Design review of a minibinder against an anti-sigma factor antagonist

The target, an anti-sigma factor antagonist from Actinomycetes: MRIERSTRGTVLVVALRGELDGAVASEVHDELDGLVAGGGGGVALDLGGMTYVSSAGLRFLLLVHHHARRRGVRLALAGVRPDVHEVMAATGFIDAFVVADSVDDAVEALVR

The starting binder, 67 residues long: MSPYMKRLLKIWKKLEKLVKKIKDKDVRDKAQKILDESKAAGDKDRDATEELLFQLRLIIIDNHDVN

A model of the two together, with the target as the first chain:
Amino acid sequence: MRIERSTRGTVLVVALRGELDGAVASEVHDELDGLVAGGGGGVALDLGGMTYVSSAGLRFLLLVHHHARRRGVRLALAGVRPDVHEVMAATGFIDAFVVADSVDDAVEALVR
Amino acid sequence: MSPYMKRLLKIWKKLEKLVKKIKDKDVRDKAQKILDESKAAGDKDRDATEELLFQLRLIIIDNHDVN
Repeated sequence: MRIERSTRGTVLVVALRGELDGAVASEVHDELDGLVAGGGGGVALDLGGMTYVSSAGLRFLLLVHHHARRRGVRLALAGVRPDVHEVMAATGFIDAFVVADSVDDAVEALVR
Repeated sequence: MSPYMKRLLKIWKKLEKLVKKIKDKDVRDKAQKILDESKAAGDKDRDATEELLFQLRLIIIDNHDVN
């Protein structure tokens, strides 16, 4: 799994590429949490490249969201693939987030 | 009713259904207590509500994927 960062205006875009499981979550925890905590203009998580997420991976994304909320950082999900979205919906995960179809839509939601 | 409270009512209904699907009675009872506490906090203490919902979602995720 790979994390890629970019910016669009004031919004930090963080792309997750590959599979997110418990082992991967443990490896990238500090990097992702730190990037999100530093996203004062809002953070869009681009999940378009995330092909699989385990329950441990979902737990990790909830922790990132929880930490972002406590720091006053706005967080949105973008590009969640339909099969991944179904798993997120079935566990109640998706209701914790602002969700957009694309990175462009997520950025627009964050700057409003 | 506030937009936040409208969202909470929807979230509570969905989470209630997910809690009832938890097979382990002790885990299900713990999850139900957390859900009930979030309803008691509601709109009047949004930070407490969000903390409780965070903990509840962790329990649901941990008990949805376990075989």

The site is mostly helical. On the target, Leu58, Leu62 and Leu63 form a hydrophobic patch, accompanied by His66 and the positively charged Arg59, Arg69 and Arg70. A second stretch offers Thr91, the backbone of Gly92, the acidic Asp95 and Ala96. The binder's third helix covers the patch with Phe54, Leu58 and Ile61 and meets the arginines with Asp47, Glu50, Glu51 and Asp62. Its Arg57 and its first helix reach the second stretch. All structures and effects on binding described here are computed predictions, plausible but unmeasured.

E51Y/F54L/L58S: predicted binding deteriorates sharply versus the starting design. Before the edits, binder Glu51 hydrogen-bonds to target His66 and forms a salt bridge with Arg70, binder Phe54 rests on target Leu62, Leu63 and His66, and binder Leu58 lies against target Arg59 and Leu62. The variant cannot be placed reliably on the target, so its contacts are unknown. Losing a charge pair and much hydrophobic cover together is a likely cause, though no single edit can be blamed.

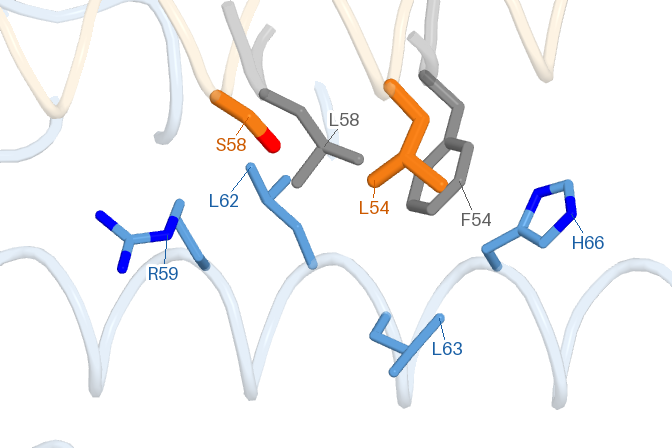
F54L and L58S beside target Arg59, Leu62, Leu63 and His66, with old side chains in gray, new ones in orange and target residues in blue. Throughout, dashed lines are the polar contacts of just the one model drawn; only those that persist from model to model count as bonds in the text.

The variant R57Q is predicted to destabilize binding. Binder Arg57 lies against target Leu62 and Ala96 and hydrogen-bonds to the backbone of Gly92. Glutamine keeps the hydrogen bond and the Leu62 contact but no longer reaches Ala96. Arginine's length seems to matter, and perhaps also its positive charge near target Asp95.

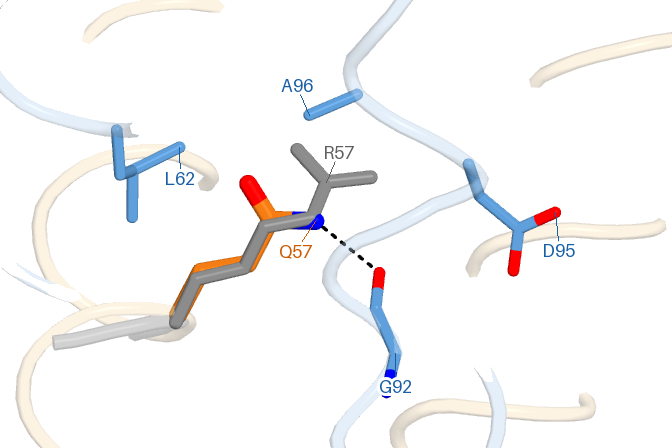
R57Q with target Leu62, Gly92, Asp95 and Ala96.

Following E50R/D65S, modelled binding is reduced. Binder Glu50 sits against target Arg69, and an arginine in its place brings two positive charges together. The salt bridge from binder Asp47 to Arg69 disappears as well. Binder position 65 has no lasting contact with the target in either form, so repulsion is the likelier explanation.

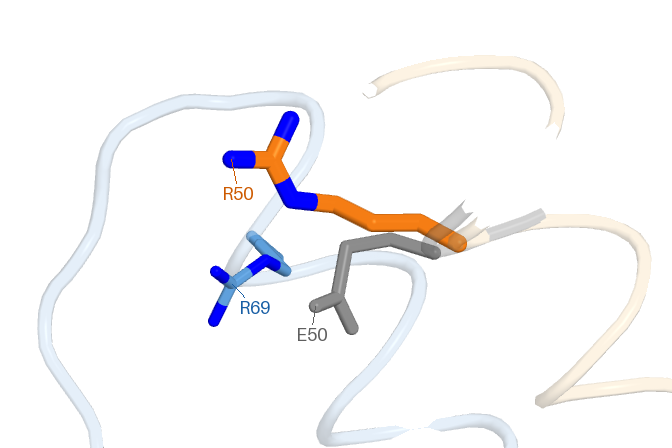
E50R next to target Arg69.

In this model, F54S/R57A/L58A appears to leave the binder far worse at binding. All three original side chains touch target Leu62, and their small replacements yield no dependable bound arrangement. Presumably too little remains to bury the hydrophobic patch, and alanine cannot supply the side-chain hydrogen bond to target Gly92.

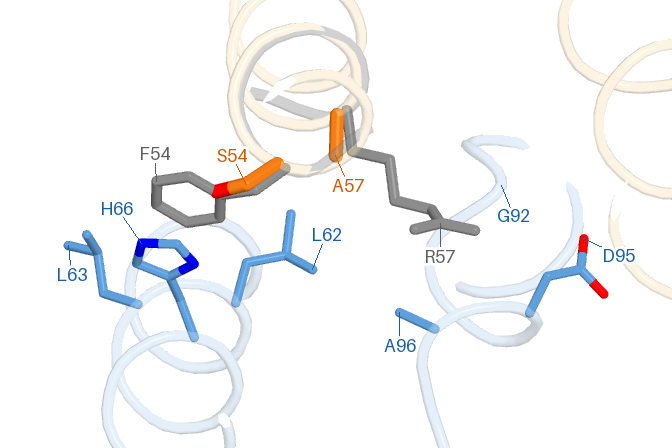
F54S and R57A, laid onto the earlier design's pose, with target Leu62, Leu63, His66, Gly92, Asp95 and Ala96.

With E51V, predicted binding falls below that of the working design, which is still the starting sequence. Binder Glu51 engages target His66 through a hydrogen bond and Arg70 through a salt bridge, whereas valine only grazes His66. A short nonpolar side chain can make neither interaction, which probably accounts for the loss.

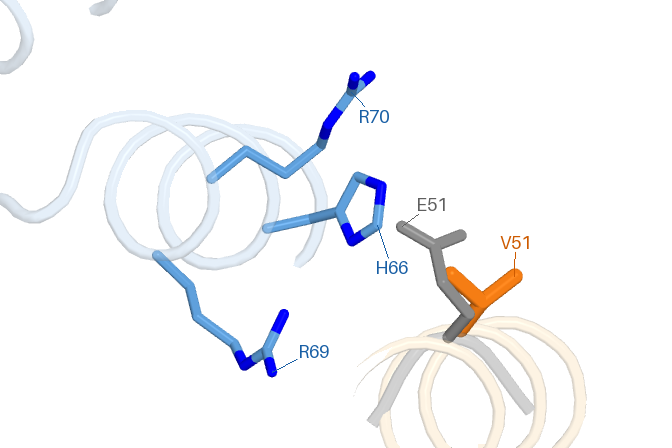
E51V with target His66, Arg69 and Arg70.

The variant I61V/V66I is predicted to stabilize binding. Binder Val61, one carbon smaller than isoleucine, keeps the contacts with target Ser55 and Leu58. In the binder's terminal loop, Val66 has no consistent partner, but Ile66 settles against target Ser55 and Val87. The added packing may explain the gain, although the edits are not tested apart. Both enter the working design.

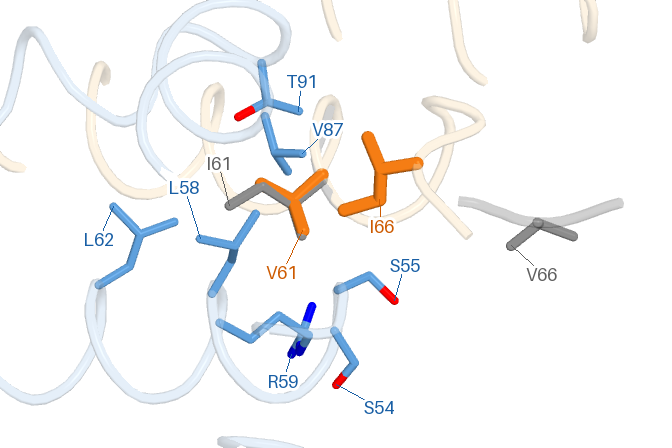
I61V and V66I among target Ser54, Ser55, Leu58, Arg59, Leu62, Val87 and Thr91.

Following L18F/R57Q, computed binding is greatly reduced. Binder Leu18, on the first helix, touches target Thr91, and phenylalanine spreads onto Ala90 and Gly92 too. Binder Gln57 again holds target Leu62 and Gly92 while giving up Ala96. R57Q is unfavorable alone and probably contributes here, and the ring's wider contact does not rescue the variant.

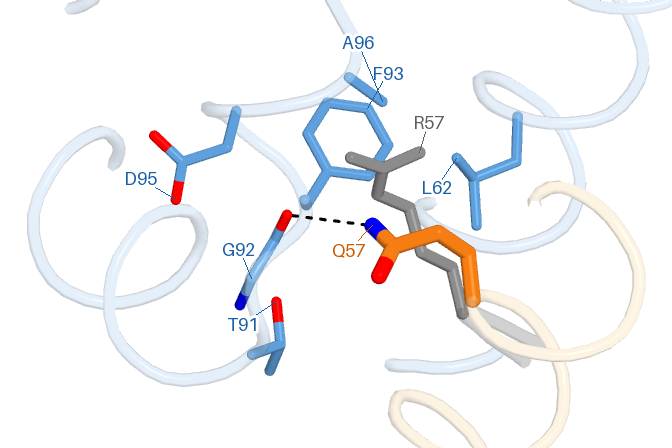
R57Q with target Leu62, Thr91, Gly92, Phe93, Asp95 and Ala96.

In this model, L15F/D47E/L58V appears to weaken binding. Binder position 15 only brushes target Gly92 as either leucine or phenylalanine, and binder Glu47 preserves the salt bridge to target Arg69. The visible loss is at binder position 58, where valine still meets target Arg59 but falls short of Leu62. That may cost some packing, but its effect cannot be separated from those of the other edits.

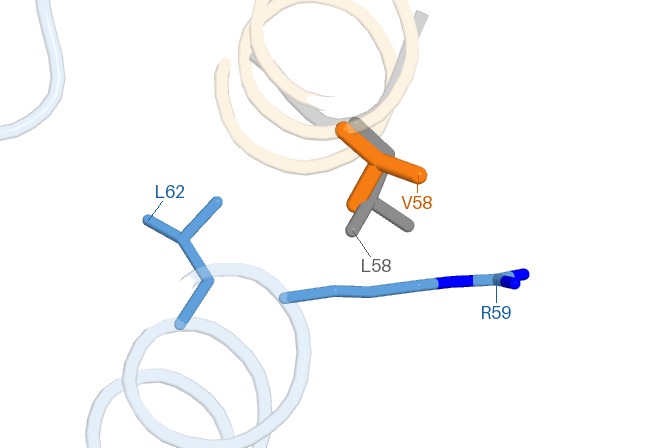
L58V with target Arg59 and Leu62.

E51V/R57Q: predicted binding deteriorates severely versus the working design. In that design, binder Glu51 only skims target His66, Arg69 and Arg70, while binder Arg57 retains its contacts with target Leu62, Gly92 and Ala96. The variant has no trustworthy placement on the target. Each edit is unfavorable alone, and their costs plausibly accumulate.

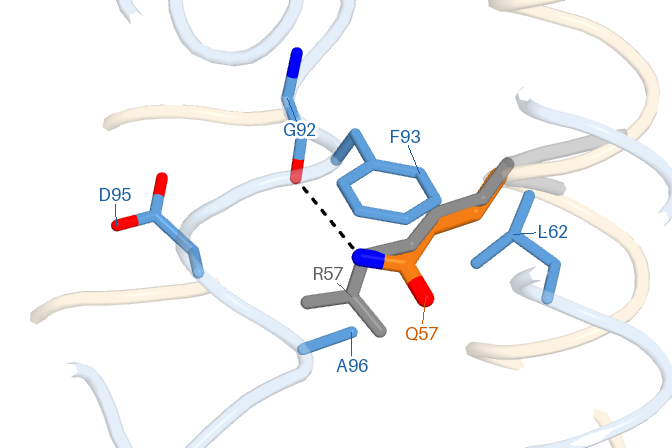
R57Q with target Leu62, Gly92, Phe93, Asp95 and Ala96.

The variant K14N is predicted to be about neutral for binding. Binder Lys14 forms a salt bridge with target Asp95, and asparagine replaces it with a hydrogen bond to the same residue. One polar contact apparently serves about as well as the other. The working design keeps its lysine.

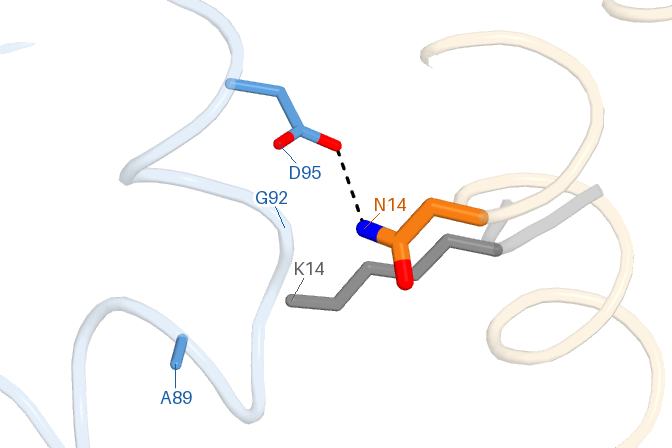
K14N with target Ala89, Gly92 and Asp95.

Following L15K, modelled binding is enhanced. Binder Leu15 scarcely reaches target Gly92, whereas lysine hydrogen-bonds to that residue's backbone and forms a salt bridge with target Asp95. Nearby binder contacts rearrange: Arg57 trades its Gly92 hydrogen bond for a salt bridge with Asp95, Lys14 gives up its own bridge, and Leu18 leaves target Thr91. A long side chain with a positive tip seems well suited to a spot that offers both a backbone carbonyl and a carboxylate. The edit is carried forward.

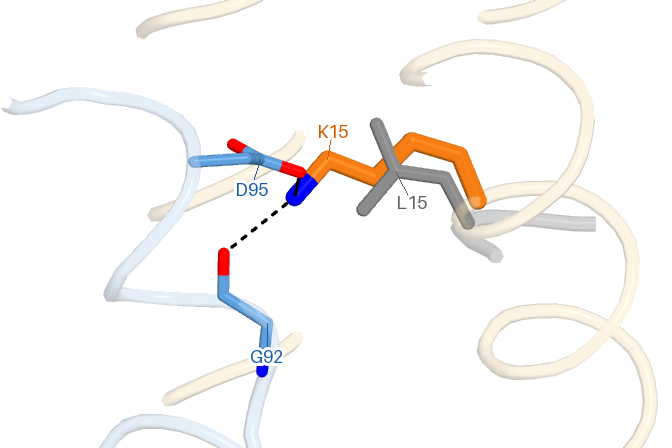
L15K with target Gly92 and Asp95.

In this model, D47E/H64M appears to leave the binder better at binding. The longer acid at binder position 47 maintains the salt bridge with target Arg69. In the binder's loop, His64 lies against target Ala90 and Thr91, and methionine against Thr91 alone. The contacts do not explain the gain, though a flexible nonpolar side chain might fit the threonine's methyl group better. Both edits join the working design.

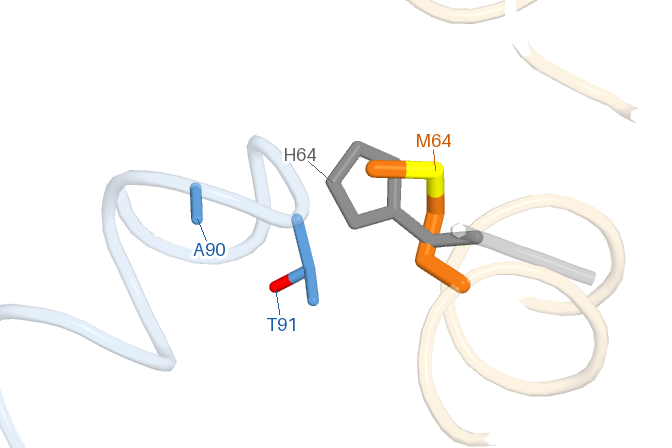
H64M with target Ala90 and Thr91.

With M1P, predicted binding holds roughly steady. The binder's first residue makes no persistent contact with the target as either methionine or proline, which fits the lack of effect. The edit is not kept.

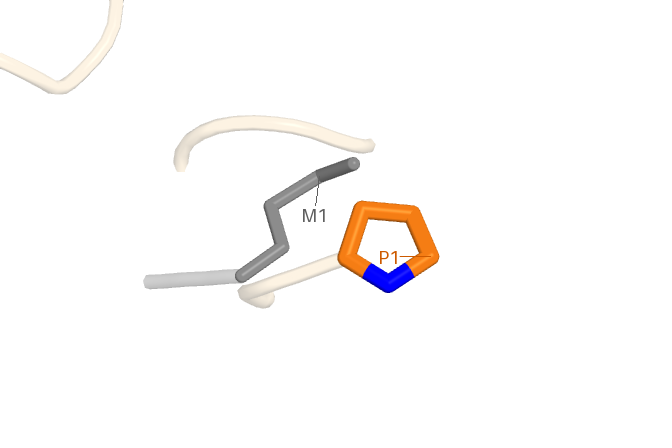
M1P, with no target residue close enough to be drawn.

The variant E51R/D65H is predicted to destabilize binding strongly. Binder Glu51 here has its hydrogen bond to target His66 and its salt bridge with Arg70, and arginine loses both without finding another partner. Binder position 65 stays unengaged before and after. Reversing the charge beside the target's arginines is the probable cause, in keeping with the loss seen for valine at position 51.

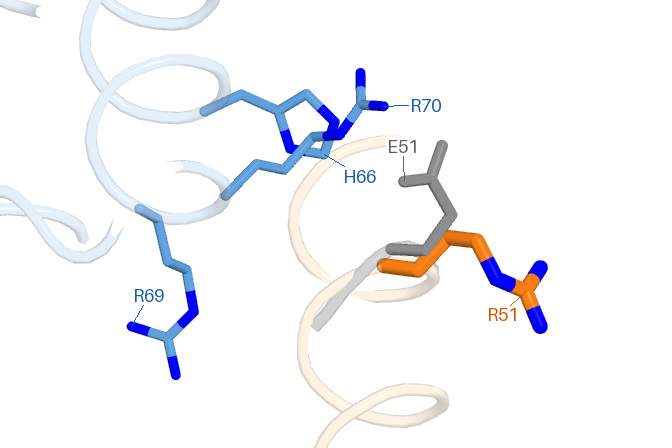
E51R with target His66, Arg69 and Arg70.

Following K14N/D43E/L58V, computed binding is enhanced. Binder position 14 is now marginal, with lysine grazing target Ala89 and Gly92 and asparagine grazing Gly92 and Asp95. Binder position 43 has no stable target contact as either acid. Binder Val58 once more keeps target Arg59 and loses Leu62. These contacts offer no clear reason for the gain, but they show that the design can improve without that Leu62 contact, so L58V need not be behind the decline with L15F/D47E/L58V. All three edits are carried forward.

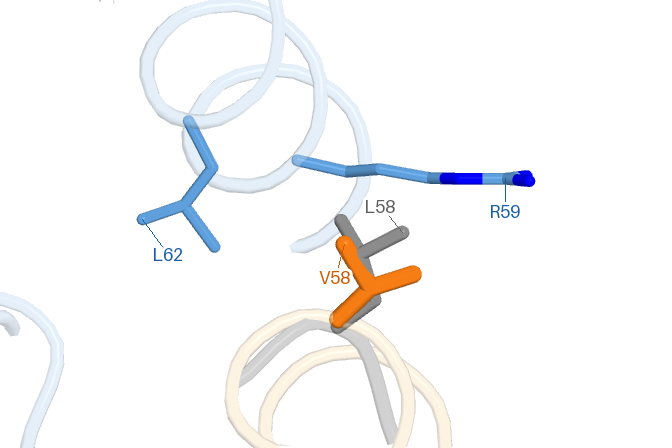
L58V beside target Arg59 and Leu62.

In this model, R57N/M64L appears to leave the binder much worse at binding. Binder Arg57 lies along target Leu62, Asp95 and Ala96 and pairs its charge with Asp95, while the short, neutral asparagine retains only Leu62. Binder Leu64 loses methionine's contact with target Thr91 and just brushes Ala90. Elsewhere, binder Asn14 gains a hydrogen bond to target Asp95 and binder Ile11 loses contact with it. The result agrees with the other replacements of Arg57, though the loop edit may share the cost.

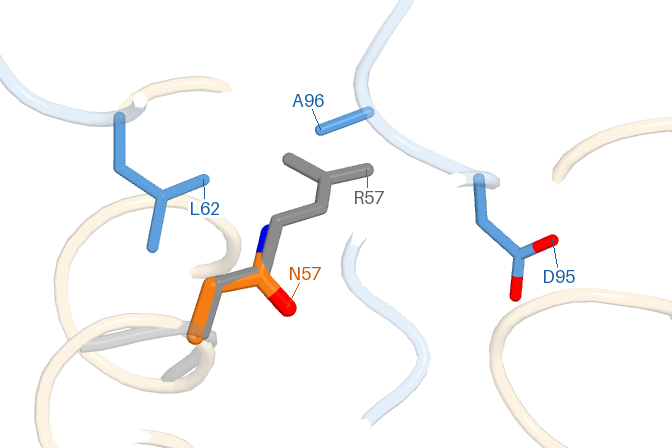
R57N with target Leu62, Asp95 and Ala96.

The best design overall carries K14N/L15K/D43E/D47E/L58V/I61V/H64M/V66I. It is predicted to bind far better than the starting design, and its interface is modelled with confidence.

Its sequence: MSPYMKRLLKIWKNKEKLVKKIKDKDVRDKAQKILDESKAAGEKDREATEELLFQLRVIIVDNMDIN

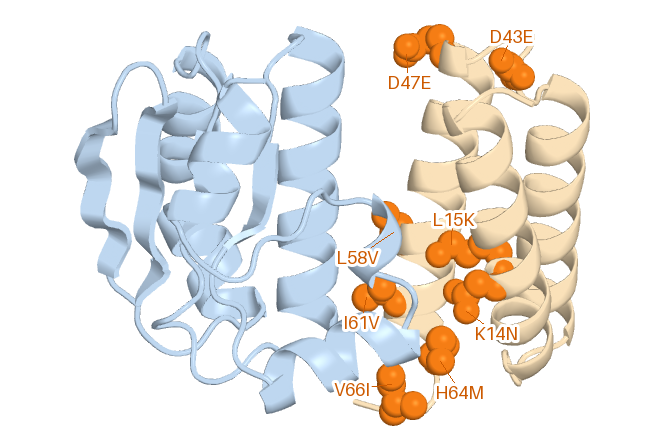
The whole final complex, with the target in pale blue, the binder in pale orange and side chains that differ from the start as orange spheres.

The predictions favor a binder with a hydrophobic center and charged flanks that complement the target's. At the center, binder Phe54 covers target Leu62, Leu63 and His66, although its importance is inferred only from combined edits. Valine suffices at binder positions 58 and 61, and the nonpolar Met64 and Ile66 in the binder's loop both end up against target Thr91.

Facing the target's arginines, the predictions favor acids: binder Glu47 and Glu50 at Arg69, Glu51 at Arg70 and His66, and the untested Asp62 at Arg59. Facing target Gly92 and Asp95, they favor long, positive side chains, with single edits supporting both Lys15 and Arg57 on the binder. The binder changes to avoid, on this computed evidence, are a positive charge at position 50 or 51, loss of the acid at 51, a shorter neutral residue at 57, and shrinking positions 54 and 58 together.